# Shaping an antibody interface with HlyU

The target is HlyU, a bacterial transcriptional activator, and the binder is an antibody Fv.

Target sequence: MSFLKSLFGGRKPAEDRPPAETGRIEHNGFVIIARPYKVGGEYQTAGLITREIGGVLREHGFVRAERHGTLEAAGDYSLTKGRQIVDQLGERLFD

Starting design: VH: QVQLVQSGAEVKKPGSSVKVSCKASGYNLSDHITSWVRQAPGQGLEYLGYIFTAMAFRNYNEKFKGRVTITADKSTSTAYMELSSLRSEDTAVYYCARDNNFIDDPEEEYVWGQGTMVTVSS VL: DVVMTQSPLSLPVTLGQPASISCRSSQSLVDDDGNDLLNWFQQRPGQSPRRLIYKASNRDSGVPDRFSGSGSGTDFTLKISRVEAEDVGVYYCMQTYRFPLTFGQGTKLEIK

Modelled complex:
Amino acid sequence: MSFLKSLFGGRKPAEDRPPAETGRIEHNGFVIIARPYKVGGEYQTAGLITREIGGVLREHGFVRAERHGTLEAAGDYSLTKGRQIVDQLGERLFD
Amino acid sequence: QVQLVQSGAEVKKPGSSVKVSCKASGYNLSDHITSWVRQAPGQGLEYLGYIFTAMAFRNYNEKFKGRVTITADKSTSTAYMELSSLRSEDTAVYYCARDNNFIDDPEEEYVWGQGTMVTVSS
Amino acid sequence: DVVMTQSPLSLPVTLGQPASISCRSSQSLVDDDGNDLLNWFQQRPGQSPRRLIYKASNRDSGVPDRFSGSGSGTDFTLKISRVEAEDVGVYYCMQTYRFPLTFGQGTKLEIK
Repeated sequence: MSFLKSLFGGRKPAEDRPPAETGRIEHNGFVIIARPYKVGGEYQTAGLITREIGGVLREHGFVRAERHGTLEAAGDYSLTKGRQIVDQLGERLFD
Repeated sequence: QVQLVQSGAEVKKPGSSVKVSCKASGYNLSDHITSWVRQAPGQGLEYLGYIFTAMAFRNYNEKFKGRVTITADKSTSTAYMELSSLRSEDTAVYYCARDNNFIDDPEEEYVWGQGTMVTVSS
Repeated sequence: DVVMTQSPLSLPVTLGQPASISCRSSQSLVDDDGNDLLNWFQQRPGQSPRRLIYKASNRDSGVPDRFSGSGSGTDFTLKISRVEAEDVGVYYCMQTYRFPLTFGQGTKLEIK
């Protein structure tokens, strides 16, 4: 089975540190984690969607164009976007 | 002004490795995706993989099956692509690009390096 | 992998006449916002590629308005309303929907 997943999925670098989690929700058996990050005085929409399938934790990273004036707004929007991705793709988001 | 400047042409023997550098200026390398693409002489474009350190993301085209490694050095604003176990069919121009396909930000310029010719021959 | 198929692969055109390039994907490229994740690139002889169109129909900054993109789902078209000498080169479509990113084979545009 191919796990060529999201455009941002795959192997995580051991030395890099992802942005801090600002929130998480569960949706349809998926965990959605908000990880907005600062660019140019604004906050980029970004996060991670996970699910355990067959004893293996699967991950799908996402980044979207929307930027926000506050970390809280970016975090909230990142959770909303993650929910939309799960609704559209379901388990196919790990392909 | 956003710019990507790549290291110079290389001639390599089969079985060796090559490491191509891509120095970024005019932006923060860590905040953008850097993609690597190659083009064999007279052929089309082939995607190798990317690095995006702001999110701690990287991925490689499985076609290259552990022969490609993409890294970045924030202190020198330079991305690297290393291809090992070289074969004659790896002869190509290798490009780095500041990629915004995943963000789809229309105001962000999609920028390519000038390309680096890698020739693999005995 | 998502397979991208271009036609024609060779496109001789008379100066001042229109040109049309087709790109077909092996699966839908529509994302969670309803956007078609399809780009068009131009590569002039001896140069690096340059993006012309993103999200199937949006012209990049500085791209002449004689270039336009259309289509959705799996079928996409790049059109040049009036071909100029500087348009000579190879045109590639690229999907950004699934990793690995994949290109069409390229369409070589020539002045006949």

Every structure and change in binding here is computed, not measured. Numbering is sequential along each chain. Antibody residues are marked heavy or light, and all others belong to HlyU.

In the starting design, CDR-H2 lays heavy Phe52, Ala54 and Met55 around target Tyr37, while heavy Arg58 pairs with target Asp16. CDR-H3 meets target Val63, Ala65 and Arg67. From CDR-L1, light Asp32 forms salt bridges with target Arg64 and Lys81. Each variant is made from, and compared with, the parent sequence: the best design so far.

## 1. Heavy Tyr50

With heavy Tyr50 to Val, the predicted grip on HlyU is far looser. No reliable pose emerges. The tyrosine has no steady target contact to explain this, though its ring may support the binding loops.

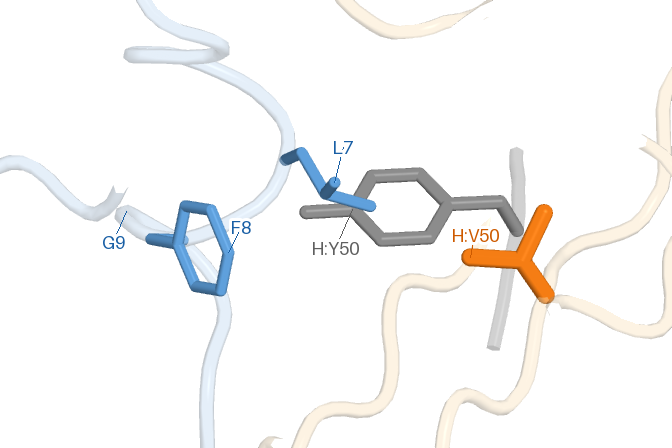
Heavy Tyr50 to Val with target Leu7, Phe8 and Gly9, showing the old side chain in gray, the new in orange and the target in blue. Here and below, any dashes link polar atoms that lie close in one sampled model; the text counts only contacts that most of the models share.

## 2. Heavy Phe57, Phe102 and Glu108; light Asp31

Carrying heavy Phe57 to Asn, Phe102 to Asp and Glu108 to Asp, plus light Asp31 to Asn, the antibody is greatly impaired in modelled binding. In the parent, heavy Phe57 rests on target Gly61, and heavy Phe102 grazes target Val63 and Arg64. The variant's placement is uncertain. Losing both rings may cost nonpolar surface, but no substitution can be singled out.

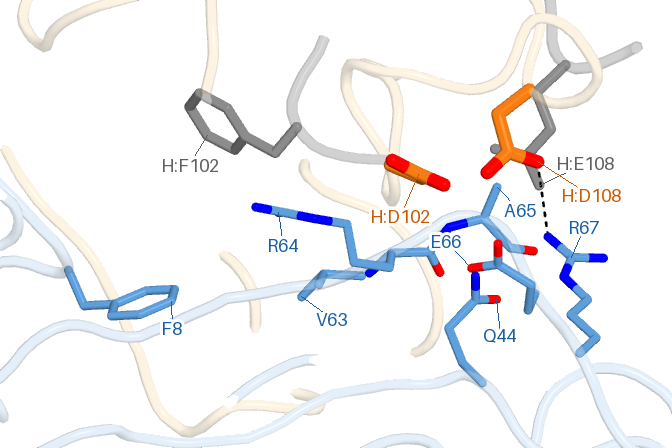
Heavy Phe102 to Asp and Glu108 to Asp, with target Val63, Arg64 and Arg67.

## 3. Heavy Phe52

Heavy Phe52 to Leu is predicted to make a worse binder. The ring lies against target Tyr37 and Val63, and without it the pose is unclear. Leucine is also hydrophobic, so the flat aromatic shape probably matters.

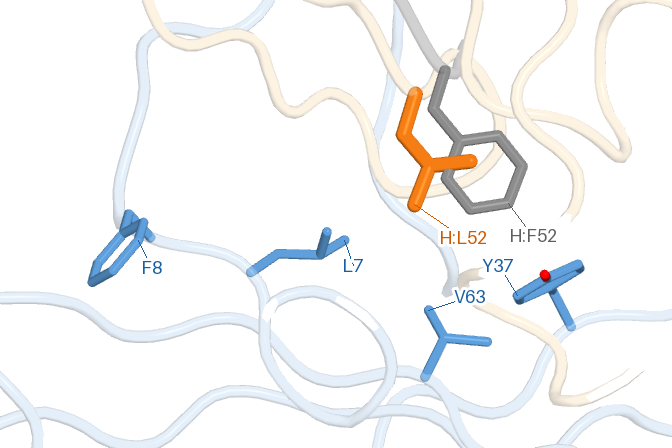
Heavy Phe52 to Leu, with target Tyr37 and Val63.

## 4. Heavy Tyr50 and Asn59; light Asp32 and Phe99

After heavy Tyr50 to Ser and Asn59 to Val, with light Asp32 to Leu and Phe99 to Ile, computed binding is far worse than the parent's. No dependable pose remains. Of the replaced residues, only light Asp32 steadily contacts HlyU, and leucine cannot keep its salt bridges. However, replacing heavy Tyr50 alone also hurts in variant 1, so the cause is unresolved.

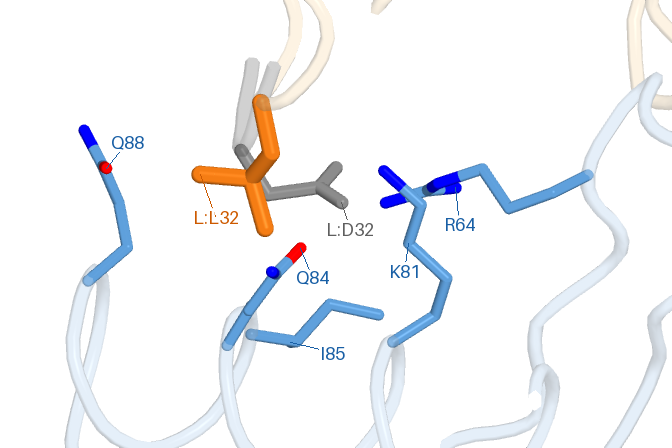
Light Asp32 to Leu, with target Arg64, Lys81, Ile85 and Gln88.

## 5. Heavy Ala54

The heavy Ala54 to Tyr variant is expected to bind far worse. Alanine sits directly against target Tyr37, where a large ring probably lacks room, although the new complex is too uncertain to confirm a clash.

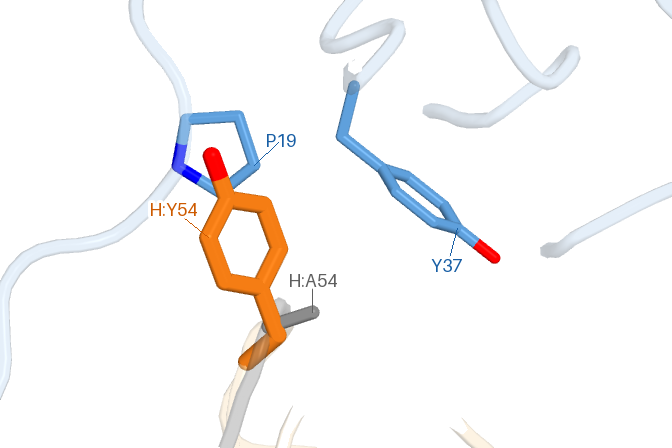
Heavy Ala54 to Tyr, with target Pro19 and Tyr37.

## 6. Heavy Ala56

Heavy Ala56 to Phe leaves the modelled grip much looser. The alanine nestles against the target loop of Asp16, Arg17 and Pro18. The variant finds no convincing fit, suggesting that phenylalanine crowds this loop.

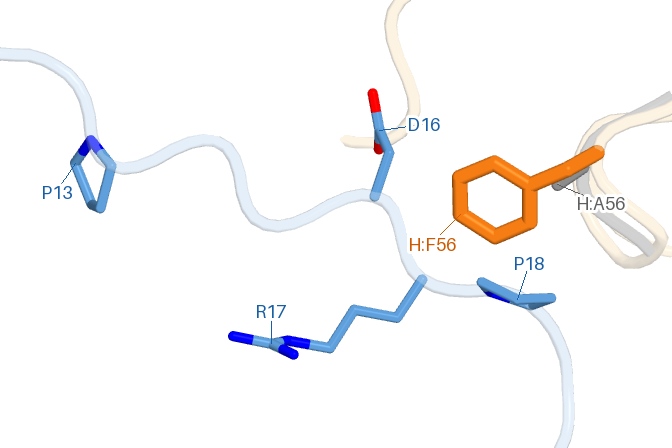
Heavy Ala56 to Phe, with target Asp16, Arg17 and Pro18.

## 7. Heavy Arg58

Carrying heavy Arg58 to Trp, the antibody is about unchanged in predicted binding. The salt bridge to target Asp16 disappears and the pose shifts. Tryptophan instead meets target Leu7, Phe8, Lys12 and Pro13, hydrogen bonding to the Leu7 backbone. These gains seem only to offset the loss, and the parent sequence stays.

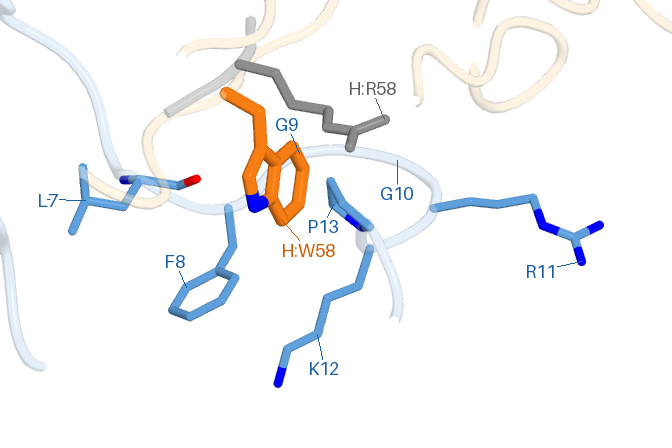
Heavy Arg58 to Trp, with target Leu7, Phe8, Lys12 and Pro13.

## 8. Heavy Phe57 and Asp104; light Arg98 and Pro100

Heavy Phe57 to Ile and Asp104 to Ser, with light Arg98 to Tyr and Pro100 to Ala, give a far poorer predicted binder. In the parent, light Arg98 hydrogen bonds to the backbone of target Arg92, and heavy Phe57 covers target Gly61. Either loss could matter, but the variant has no trustworthy pose to inspect.

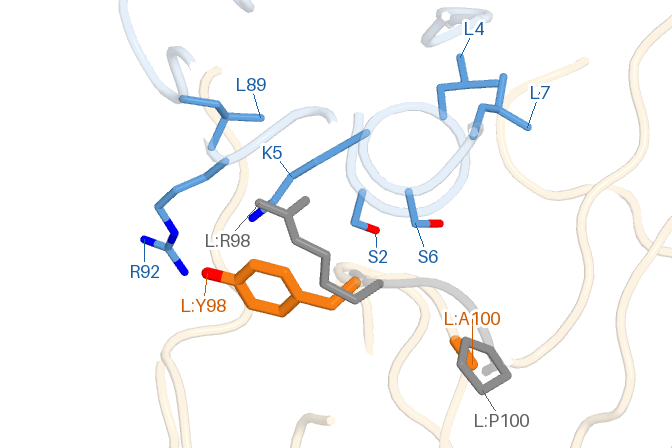
Light Arg98 to Tyr and Pro100 to Ala, with target Leu7, Leu89 and Arg92.

## 9. Light Asp31

After light Asp31 to Tyr, computed binding is far better than the parent's. Aspartate offers only a backbone hydrogen bond to target Gln88. Tyrosine hydrogen bonds to target His60 and lies against it, Ile85 and Leu89. A ring with a polar tip plausibly suits this hydrophobic patch bordered by histidine.

The pose shifts, bringing heavy Phe57 onto target Leu48 and heavy Asp31 onto target Val39, while light Asp32 loses target Lys81, Ile85 and Gln88. This variant becomes the parent sequence.

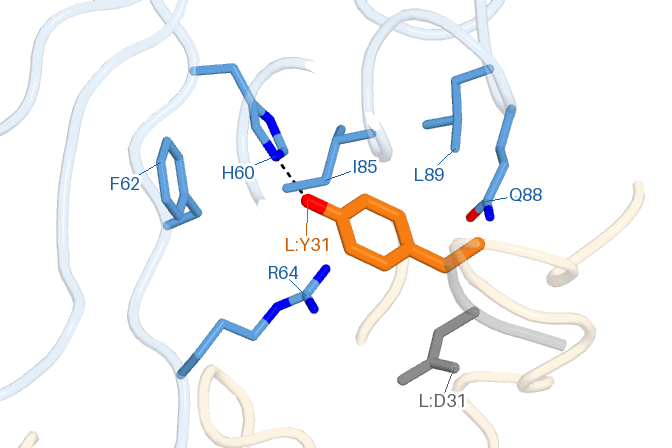
Light Asp31 to Tyr, with target His60, Ile85 and Leu89.

## 10. Heavy Asp104; light Tyr31, Tyr97 and Arg98

The variant combining heavy Asp104 to Pro with light Tyr31 to Asn, Tyr97 to Phe and Arg98 to Lys is expected to bind far worse. The antibody moves, losing the light Tyr31 contacts and the salt bridge from heavy Asp104 to target Arg64. Hydrogen bonds from light Tyr97 and Arg98 to target Arg92 also vanish, despite the conservative replacements. Each loss may contribute.

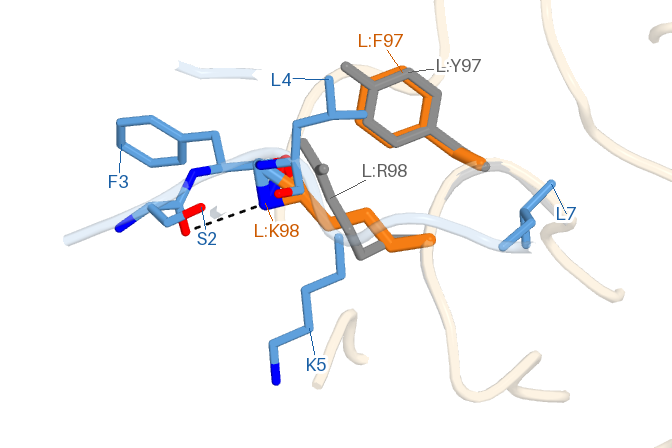
Light Arg98 to Lys and Tyr97 to Phe, with target Lys5 and Leu7 and the old binder laid onto the new pose.

## 11. Heavy Ala56

With heavy Ala56 to Gly, the predicted grip is far looser. The pose becomes unreliable. Glycine removes the methyl group beside target Asp16, Arg17 and Pro18, and may make CDR-H2 more flexible. Since phenylalanine also fares poorly, alanine appears to match the available space.

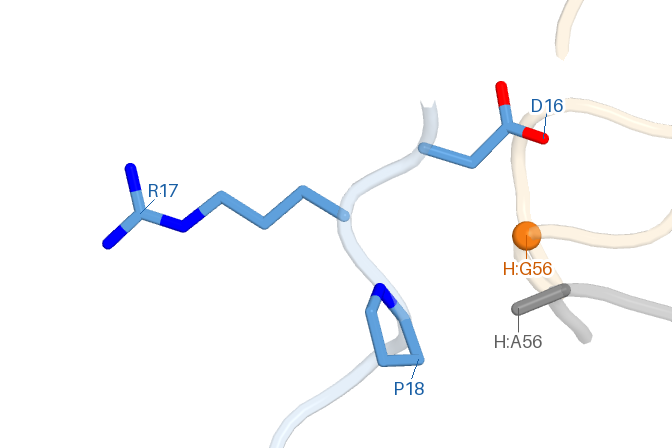
Heavy Ala56 to Gly, with target Asp16, Arg17 and Pro18.

## 12. Light Asp32

Carrying light Asp32 to Phe, the antibody is severely impaired in modelled binding. The ring contacts target Arg64, Ile85 and Gln88, but the salt bridge to Arg64 goes, and light Tyr31 loses target His60. The new packing apparently cannot repay these losses.

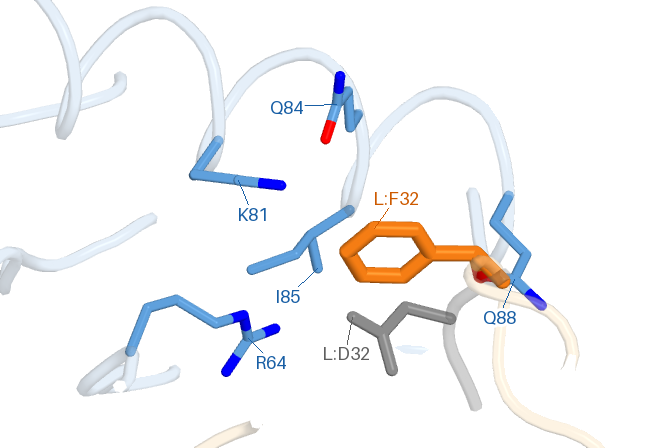
Light Asp32 to Phe, with target Arg64, Ile85 and Gln88.

## 13. Heavy Phe102

Heavy Phe102 to Asn is predicted to make a much worse binder. The variant cannot be placed with confidence. The original ring only brushes target Val63 and Arg64, so contacts do not explain so large an effect.

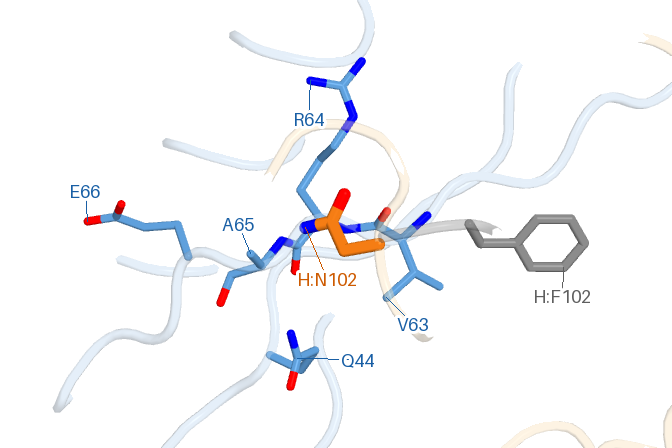
Heavy Phe102 to Asn, with target Val63 and Arg64 and the variant laid onto the parent's pose.

## 14. Light Asp32

After light Asp32 to His, computed binding falls far below the parent's. In a shifted pose, histidine touches target Ile85 and Leu89 and hydrogen bonds to Gln88. As in variant 12, the likely costs are the salt bridge to target Arg64 and the bond from light Tyr31 to target His60.

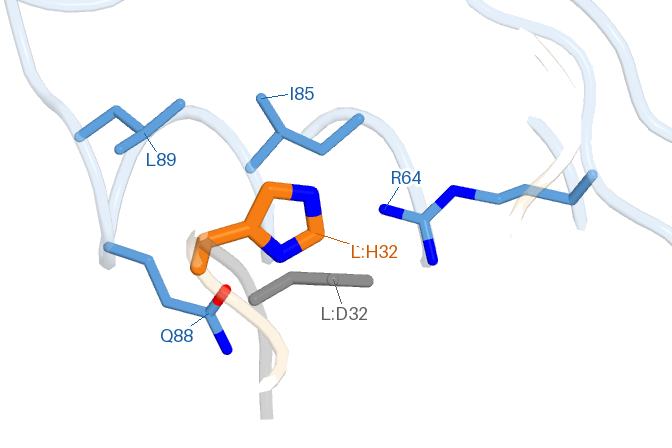
Light Asp32 to His, with target Arg64, Ile85, Gln88 and Leu89.

## 15. Heavy Asp31 and Phe102; light Asp32 and Asp33

The variant joining heavy Asp31 to Leu and Phe102 to Asn with light Asp32 to Phe and Asp33 to Glu is expected to bind better. As the pose adjusts, heavy Leu31 lies against target Tyr37 and Val39, and heavy Asn102 against target Val63 and Arg64. Light Phe32 covers target Arg64, Gln84, Ile85 and Gln88. Where light Asp33 bonds only to target Gln88, the longer glutamate adds salt bridges to Arg64 and Lys81.

Light Phe32 and heavy Asn102 are each harmful alone, so context matters. Light Glu33 may take over the charge pairing that phenylalanine gives up, and light Tyr31 keeps target His60 this time, but no variant isolates the cause. All four substitutions enter the parent sequence.

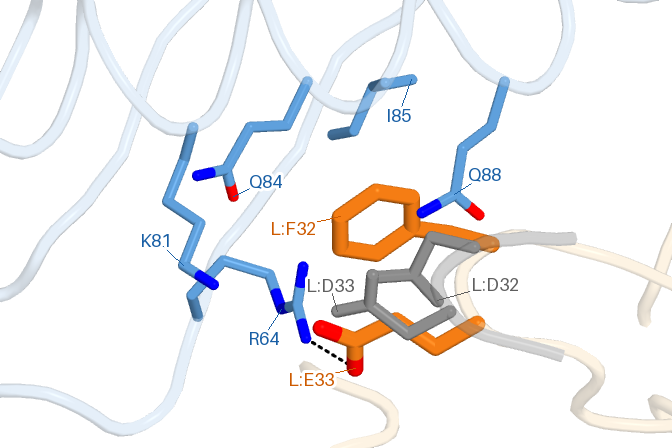
Light Asp32 to Phe and Asp33 to Glu, with target Arg64, Lys81, Ile85 and Gln88.

## 16. Heavy Met55, Ala56 and Asn102; light Val30

With heavy Met55 to Leu, Ala56 to Trp and Asn102 to Tyr, plus light Val30 to Trp, the predicted grip is far looser. The larger rings add contacts, but heavy Leu55 lacks methionine's reach to target Pro19 and Gly47. The pose shifts, and heavy Asp104 loses target Ala65. Bulk at heavy position 56 is again a suspect, though not an isolated one.

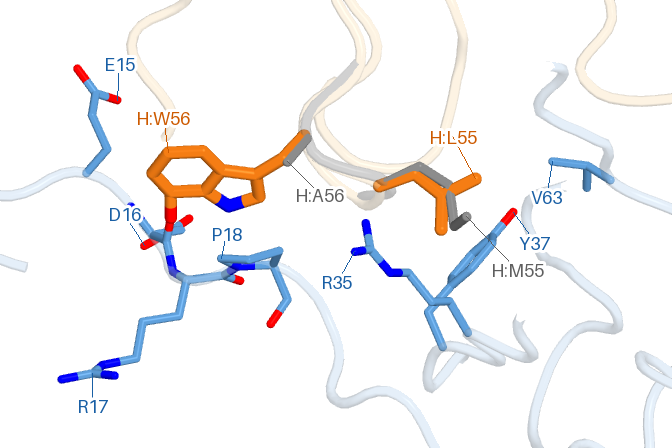
Heavy Met55 to Leu and Ala56 to Trp, with target Asp16, Arg17, Pro18 and Tyr37.

## What HlyU wants from a binder

Variant 15 is the best overall, with a confidently modelled interface and far better predicted binding than the start. It carries heavy Leu31 and Asn102 and light Tyr31, Phe32 and Glu33.

Final design: VH: QVQLVQSGAEVKKPGSSVKVSCKASGYNLSLHITSWVRQAPGQGLEYLGYIFTAMAFRNYNEKFKGRVTITADKSTSTAYMELSSLRSEDTAVYYCARDNNNIDDPEEEYVWGQGTMVTVSS VL: DVVMTQSPLSLPVTLGQPASISCRSSQSLVYFEGNDLLNWFQQRPGQSPRRLIYKASNRDSGVPDRFSGSGSGTDFTLKISRVEAEDVGVYYCMQTYRFPLTFGQGTKLEIK

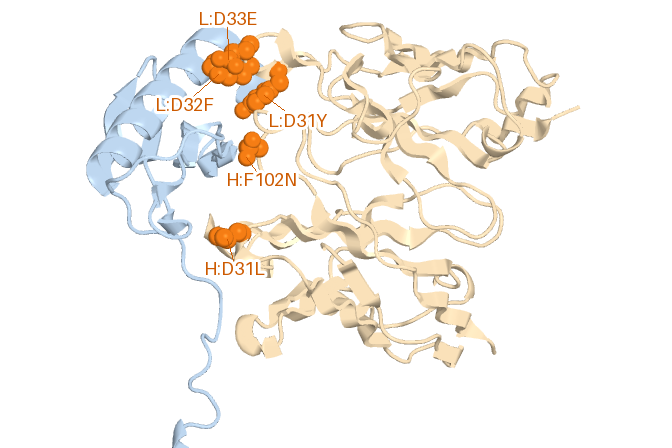
The final complex, with HlyU pale blue, the antibody pale orange and side chains that differ from the start as orange spheres.

The predictions favor a close nonpolar fit around target Tyr37 and the Asp16 to Pro19 loop: an aromatic ring at heavy 52, alanines at heavy 54 and 56, and possibly the long methionine at heavy 55. The clearest single gain is tyrosine at light 31, spanning target His60 and the nearby helix. Target Arg64 and Lys81 appear to prefer acidic partners, and a ring at light 32 is favored only in the combination that includes light Glu33.

The predictions argue against resizing those alanines, trimming heavy Tyr50, or adding contacts at the expense of the His60 hydrogen bond and the light chain's salt bridge to target Arg64.